Client: My starting design is a 63-residue minibinder against the DNA repair protein RadC from a Bacteroidales bacterium.

The target sequence is: MKISDMSEADRPREKLLRLGAESLGNAELIAVLLRSGRPGESAVEMAHRLLSLVGGRLTGLFECDSGYLASRPGVGTSRAAALVAAFELGRRFMLEAGDPQIALTNAQRVYQHMLPRLKGLTHEESWIILLDQKMQEIKTVKVSVGGRKATVMDKTLIVRKALEAGAQALVLVHNHPTGDPAPSRSDISETRLLQNACDACNLRLLDHIIIADEHFYSFVDEKKY

The binder starts as: MKMTKEELKKKLRKYIEEDKEKGKVISNTSPSYYKMLSELKNFEGNRYEFFALLFEVEEEVEK

Predicted structure:
């Protein structure tokens, strides 16, 4: 099947707009950045050729300077600039996403921080956000998956991870796939046990947040502490 | 009438400085820590804000 009259750049762009970027392979994403092919070579074919130069690895392509990319057959300065700009934006995104500049100082911020990890799950997961003395995230760690209730907590594991990270405080977060953020009796009792374990080790359990789609429950906001 | 951030900070500093002068180490299980925690119910802010202030004071007094 050779469809030489088919606009290759339009196909990946159309697929992205209809199905989302996650539906595209790496070459297809690169083809969108290249905008169009050239006579005898589609944008997707050009993207495959560029990837082949670096063994198919995005990291290799990201390390190429603009002059090298521009000198590749059919690429030129315009396409090379688009690629390098996209790579630089990706690098900056990773730095901003890992930047602990935003302190988690209320339940709404914790909810927004954790929602992408927990939205849409059909099972419960429990996570801890480990914080320093400036209320900034050190790391976010998954501490249980599956079972009937993720609120059955391994308190030894939680405390160990917190101490290993040098945390001063932590927030417990889990989801209710049912869409009802209200805590169960088990949620409440396990939270008090975790608070006691944290206190014994000079860690501060700041909050327990239960995420259920667009809603959340905060033990702090509901004055359960 | 609940305490402002400034009023709470002064109280927390007093508790911590008094223990430091006596050579005591404050921990989450010490009587002084429980006294500090008891101020939370009289504070206009929440638990996040309370501990942010406590950490700030602990750092300031440590010097």
């Amino acid at each position: 099947m050779k469809i030489s009259d088919m606009s290759e750049a339009d196909r990946p762009r159309e697929k992205l707009l209809r199905l989302g970027a996650e539906s595209l392979g790496n070459a297809e994403l690169i083809a969108v950045l290249l905008r169009s092919g050239r006579p005898g070579e589609s944008a997707v074919e050009m993207a495959h050729r560029l990837l082949s130069l670096v063994g198919g690895r995005l990291t290799g392509l990201f390390e190429c300077d603009s002059g090298y990319l521009a000198s590749r057959p059919g690429v030129g300065t315009s396409r090379a600039a688009a690629l390098v700009a996209a790579f630089e934006l990706g690098r900056r995104f990773m730095l901003e996403a890992g930047d602990p500049q935003i302190a988690l100082t209320n339940a709404q911020r914790v909810y927004q921080h954790m929602l992408p990890r927990l939205k849409g799950l059909t099972h419960e997961e429990s996570w801890i956000i480990l914080l320093d003395q400036k209320m900034q995230e050190i790391k976010t760690v998954k501490v249980s998956v599956g079972g009937r209730k993720a609120t059955v907590m391994d308190k030894t594991l939680i405390v160990r991870k917190a101490l290993e990270a040098g945390a001063q405080a932590l927030v417990l977060v889990h989801n209710h796939p049912t869409g009802d953020p209200a805590p169960s009796r088990s949620d409440i009792s396990e939270t008090r046990l975790l608070q006691n374990a944290c206190d014994a080790c000079n860690l501060r359990l700041l909050d327990h947040i239960i995420i259920a789609d667009e809603h959340f429950y905060s033990f702090v906001d509901e004055k359960k502490y | 009438m609940k305490m402002t951030k400034e009023e709470l900070k002064k109280k927390l500093r007093k508790y911590i400085e008094e223990d430091k002068e006596k050579g005591k180490v404050i921990s989450n299980t010490s009587p002084s820590y429980y006294k500090m925690l008891s101020e939370l119910k009289n504070f206009e802010g929440n638990r996040y804000e309370f501990f942010a202030l406590l950490f700030e004071v602990e750092e300031e007094v440590e010097k």

How does it sit?

Consultant: Every structure and outcome here comes from computer prediction, and none is measured. The binder leans mainly on its third helix. There, Arg47 hydrogen-bonds to the backbone of target Leu205, while Tyr48 nestles against target Thr105, Asn106, Ala107 and Val110 and hydrogen-bonds to Asp207. Phe51 rests on target Arg204 and Leu206, Phe55 covers a patch including target Gln133, Met135, Gln168 and Ala169, and Glu58 forms a salt bridge with target Arg204. From a binder loop, Asn28 grips the target around Asn202.

Client: Does Arg47→His + Tyr48→Asp favour binding or disfavour it?

Consultant: It strongly disfavours predicted binding, leaving no reliable pose. Histidine lacks arginine's reach to the target backbone, and aspartate puts a negative charge where the ring meets target Asp207. Either could be responsible, and the parent sequence stays.

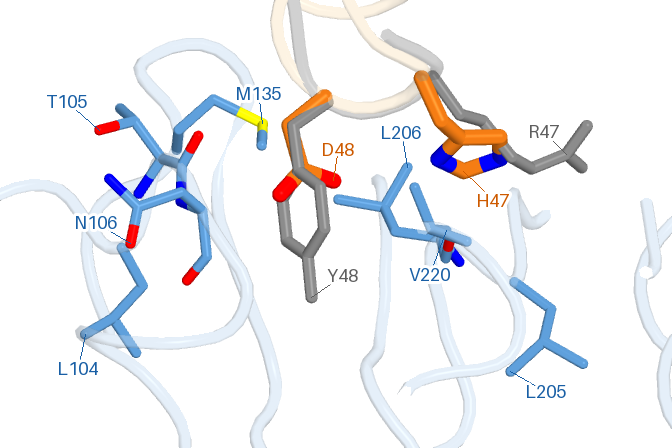
Arg47→His + Tyr48→Asp laid onto the parent's pose near target Thr105, Leu206 and Val220, with old side chains gray, new ones orange and target residues blue. The close-ups each come from a single predicted structure, whose polar contacts are dashed; the description keeps to bonds found in a majority of the models.

Client: Is binding impaired by Glu58→Arg?

Consultant: Not at all; it's predicted to be enhanced, and this becomes the parent sequence. The salt bridge to target Arg204 disappears, and Arg58 finds no lasting partner. Binder Asn46 and Arg47 gain hydrogen bonds to the backbone of target Thr105 and Leu206 respectively, which may help. But Asn46 and Tyr48 leave target Val220, and Arg47 now lies near the like-charged target Arg204, so the contacts give no clear explanation.

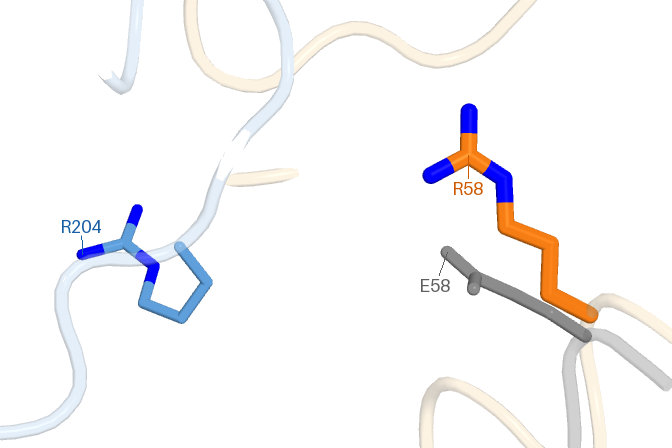
Glu58→Arg beside target Arg204.

Client: After Thr29→Asp, does the binder attach better than before?

Consultant: No, it's predicted to attach less well, so the swap is dropped. Thr29 only grazes target Asp199, and the aspartate makes no consistent contact. Repulsion between the two acids is a plausible cause.

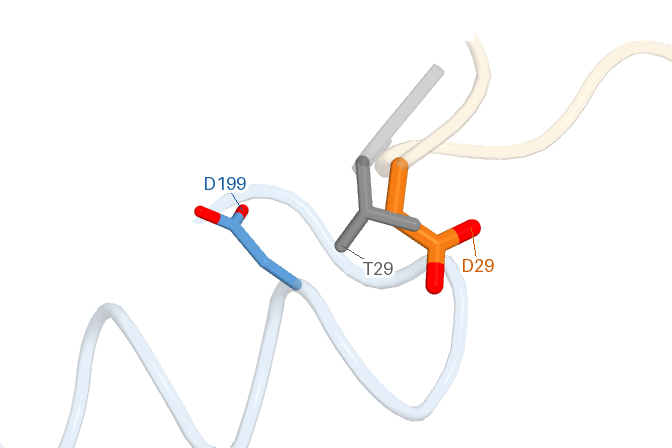
Thr29→Asp beside target Asp199.

Client: Does Phe55→Met favour binding or disfavour it?

Consultant: It disfavours it in the prediction. Phenylalanine spans target Gln133, Met135, Gln168 and Ala169, whereas methionine holds only Gln133. A slim, flexible chain seems to cover this patch less well than a flat ring. Phe55 stays.

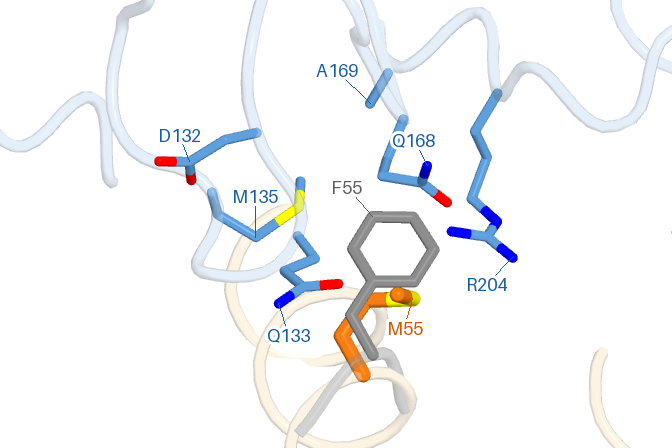
Phe55→Met among target Gln133, Met135, Gln168 and Ala169.

Client: Is binding impaired by Ser27→Tyr?

Consultant: No, predicted binding is preserved. Serine just brushes target Asn202, while tyrosine lies against it. The extra contact brings no evident gain, so the parent sequence is unchanged.

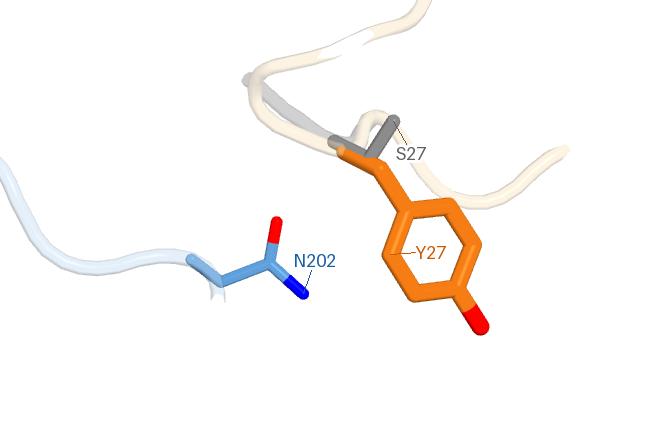
Ser27→Tyr beside target Asn202.

Client: Does the binder attach better with Phe55→Gln?

Consultant: No, it's expected to attach far less well, with no trustworthy placement. Glutamine is about as long as methionine but polar, which suggests that the patch around target Met135 wants a nonpolar cover. The swap is discarded.

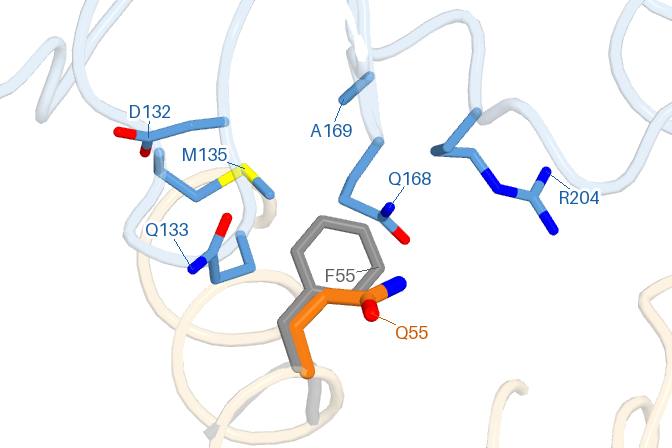
Phe55→Gln near target Gln133, Met135 and Gln168.

Client: Does Asn46→Ala + Phe51→Lys favour binding or disfavour it?

Consultant: It heavily disfavours modelled binding, and the pose becomes uncertain. Alanine cannot make Asn46's side-chain bond to the backbone of target Thr105. Lysine replaces a ring lying on target Leu206 and Arg204 with a positive charge, probably unwelcome beside that arginine. Their effects can't be separated, and neither is kept.

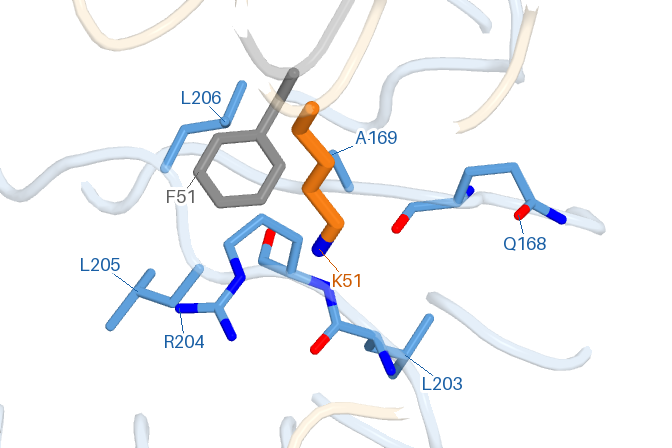
Phe51→Lys laid onto the parent's pose near target Arg204 and Leu206.

Client: Is binding impaired by Asn28→Ile + Arg47→Lys?

Consultant: Yes, the prediction has it severely impaired, without a dependable pose. Asn28 hydrogen-bonds to target Asp199 and the backbone of Leu203, which isoleucine's side chain cannot do. Lysine keeps the charge but lacks the forked tip with which Arg47 can bond to the backbone of both target Leu205 and Leu206. Either loss may matter, and the parent sequence stands.

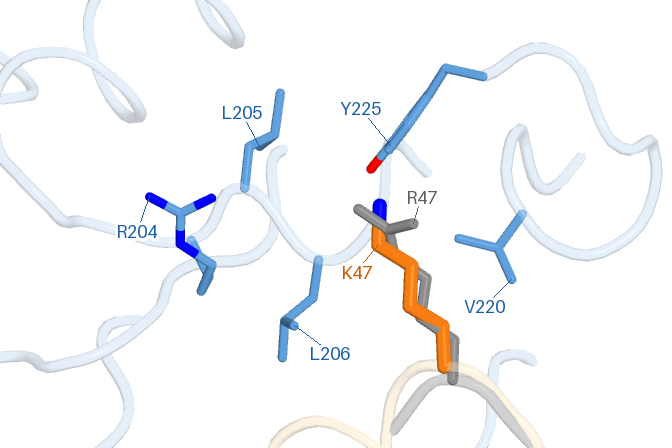
Arg47→Lys near target Arg204, Leu205 and Leu206.

Client: After Arg47→Glu + Phe55→Ile, does it attach better?

Consultant: No, about as before in the prediction, so neither is adopted. Glu47 gives up the backbone bonds but turns a like-charge encounter with target Arg204 into a salt bridge. Ile55 touches target Lys134 and Met135 instead of the ring's wider patch. The binder also shifts: its Asn28 loses hold of target Asn202, while its Tyr33 and Tyr34 reach target Gln168 and Asn202 respectively. Gains and losses may cancel.

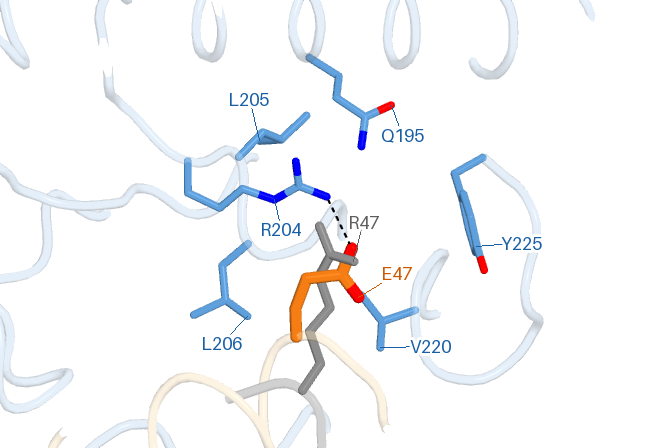
Arg47→Glu near target Arg204, Leu206 and Val220.

Client: Does Phe55→Asn favour binding or disfavour it?

Consultant: It sharply disfavours computed binding, and no convincing pose emerges. Short, polar asparagine presumably cannot replace the ring's contact with target Met135 and Ala169, echoing glutamine. Phe55 remains.

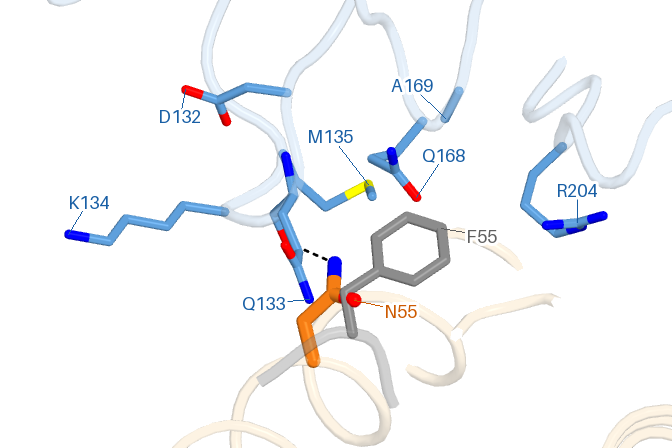
Phe55→Asn near target Gln133, Met135 and Ala169.

Client: Is binding impaired by Tyr48→Leu?

Consultant: Yes, greatly impaired in the prediction, and the binder's placement is unreliable. Tyrosine fits among target Thr105, Asn106, Ala107, Val110 and Leu206 while hydrogen-bonding to Asp207. Leucine is shorter and has no hydroxyl, so being hydrophobic is apparently not enough here. Tyr48 stays.

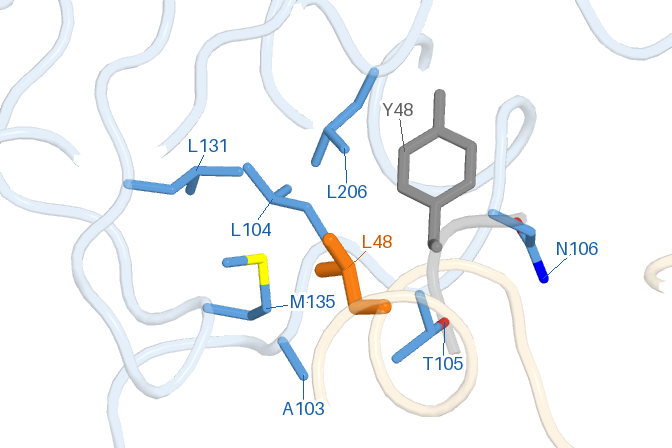
Tyr48→Leu near target Thr105, Asn106 and Leu206.

Client: Does Ser27→Thr + Arg47→Glu make it attach better?

Consultant: Yes, it's predicted to attach better, and both swaps enter the parent sequence. Thr27 settles against target Asn202, which serine hardly reaches. Glu47 again trades backbone bonds for a salt bridge with target Arg204 and still touches Val220, though binder Tyr33 lets go of that arginine. Relieving charge repulsion may help, but neither swap appears alone, so neither can take the credit.

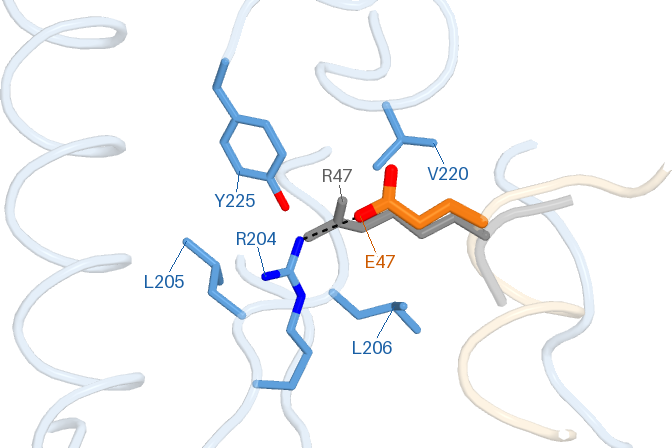
Arg47→Glu beside target Arg204 and Val220.

Client: Does Ala52→Pro favour binding or disfavour it?

Consultant: It favours predicted binding and joins the parent sequence, although proline often strains a helix. Both residues touch target Met135. Binder Asn46 and Tyr48 regain target Val220, while Asn46 loses its bond to target Thr105 and Glu47 loses its salt bridge. Proline may subtly reseat the helix, but the contacts don't settle why it helps.

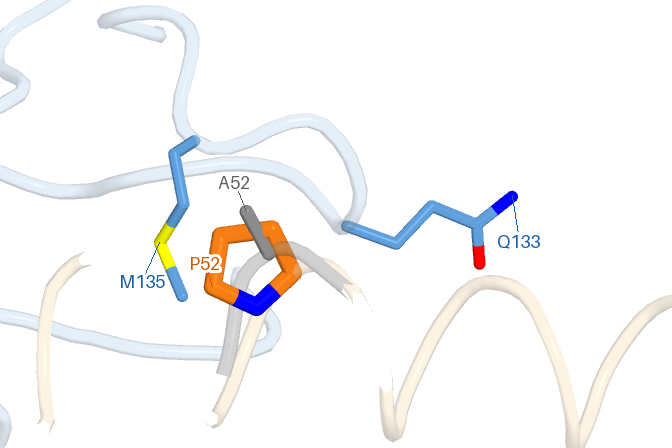
Ala52→Pro near target Gln133 and Met135.

Client: Is binding impaired by Glu59→Arg?

Consultant: No, it's expected to be preserved. Glutamate scarcely meets target Gln133, while arginine lies along it and hydrogen-bonds to its backbone. The bond may be too exposed to add much, and the swap isn't retained.

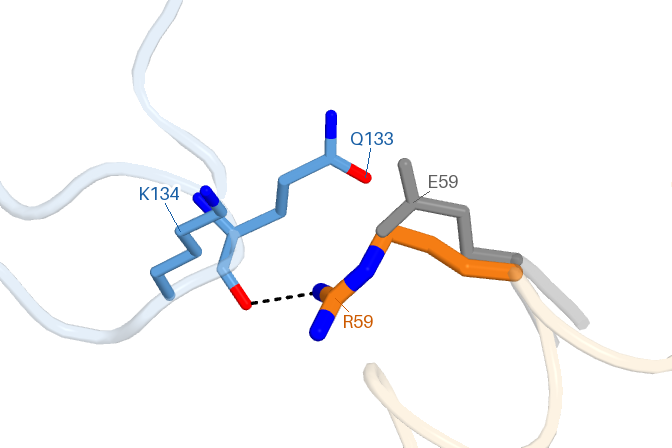
Glu59→Arg near target Gln133 and Lys134.

Client: After Phe51→Tyr, does it attach better than before?

Consultant: No, it's modelled as attaching less well, so Phe51 stays. Tyrosine keeps the contacts with target Arg204 and Leu206 and adds a hydrogen bond to Arg204. That doesn't explain the decline, though partly burying a hydroxyl might cost more than the bond repays.

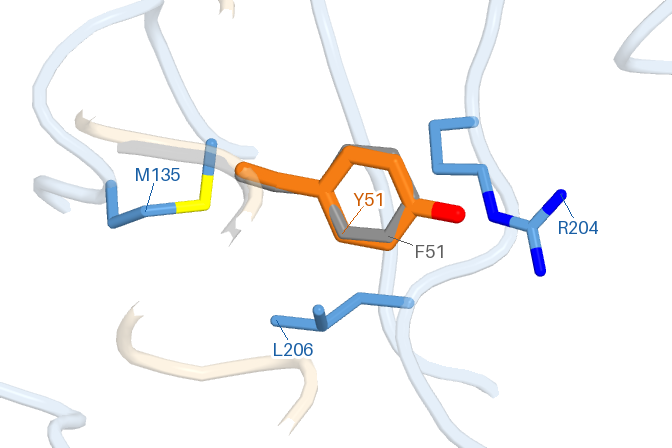
Phe51→Tyr near target Met135, Arg204 and Leu206.

Client: Which design comes out best overall?

Consultant: The one carrying Ser27→Thr + Arg47→Glu + Ala52→Pro + Glu58→Arg. It has a confidently modelled interface and is predicted to bind far better than the start.

Its sequence is: MKMTKEELKKKLRKYIEEDKEKGKVITNTSPSYYKMLSELKNFEGNEYEFFPLLFEVREEVEK

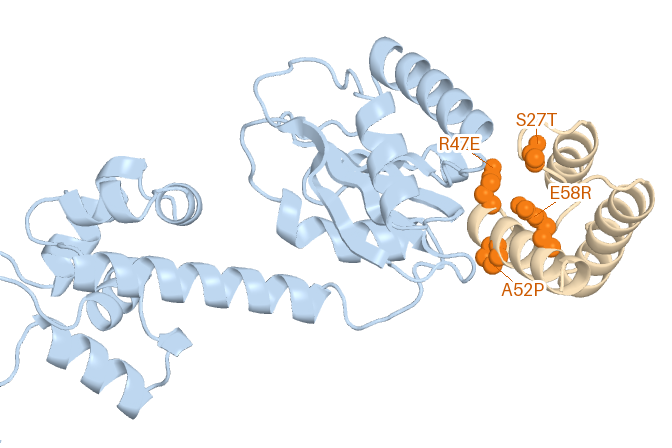
The whole final complex, with the target pale blue, the binder pale orange and side chains that differ from the start as orange spheres.

Client: What does this target want from a binder?

Consultant: The predictions favour three aromatic anchors on the binder's third helix: tyrosine at 48, reaching target Asp207; phenylalanine at 51, over target Arg204 and Leu206; and phenylalanine at 55, across target Gln133, Met135 and Gln168. Binder Asn28 supplies polar contacts around target Asn202, though its importance is never isolated. Around this core they favour proline at 52, arginine at 58, and glutamate at 47 paired with threonine at 27.

They argue against leucine at 48, an added hydroxyl at 51, methionine or especially a polar amide at 55, and aspartate at 29 near target Asp199. An extra hydrogen bond or salt bridge is no guarantee of better predicted binding, so preserving the fit of the three rings comes first.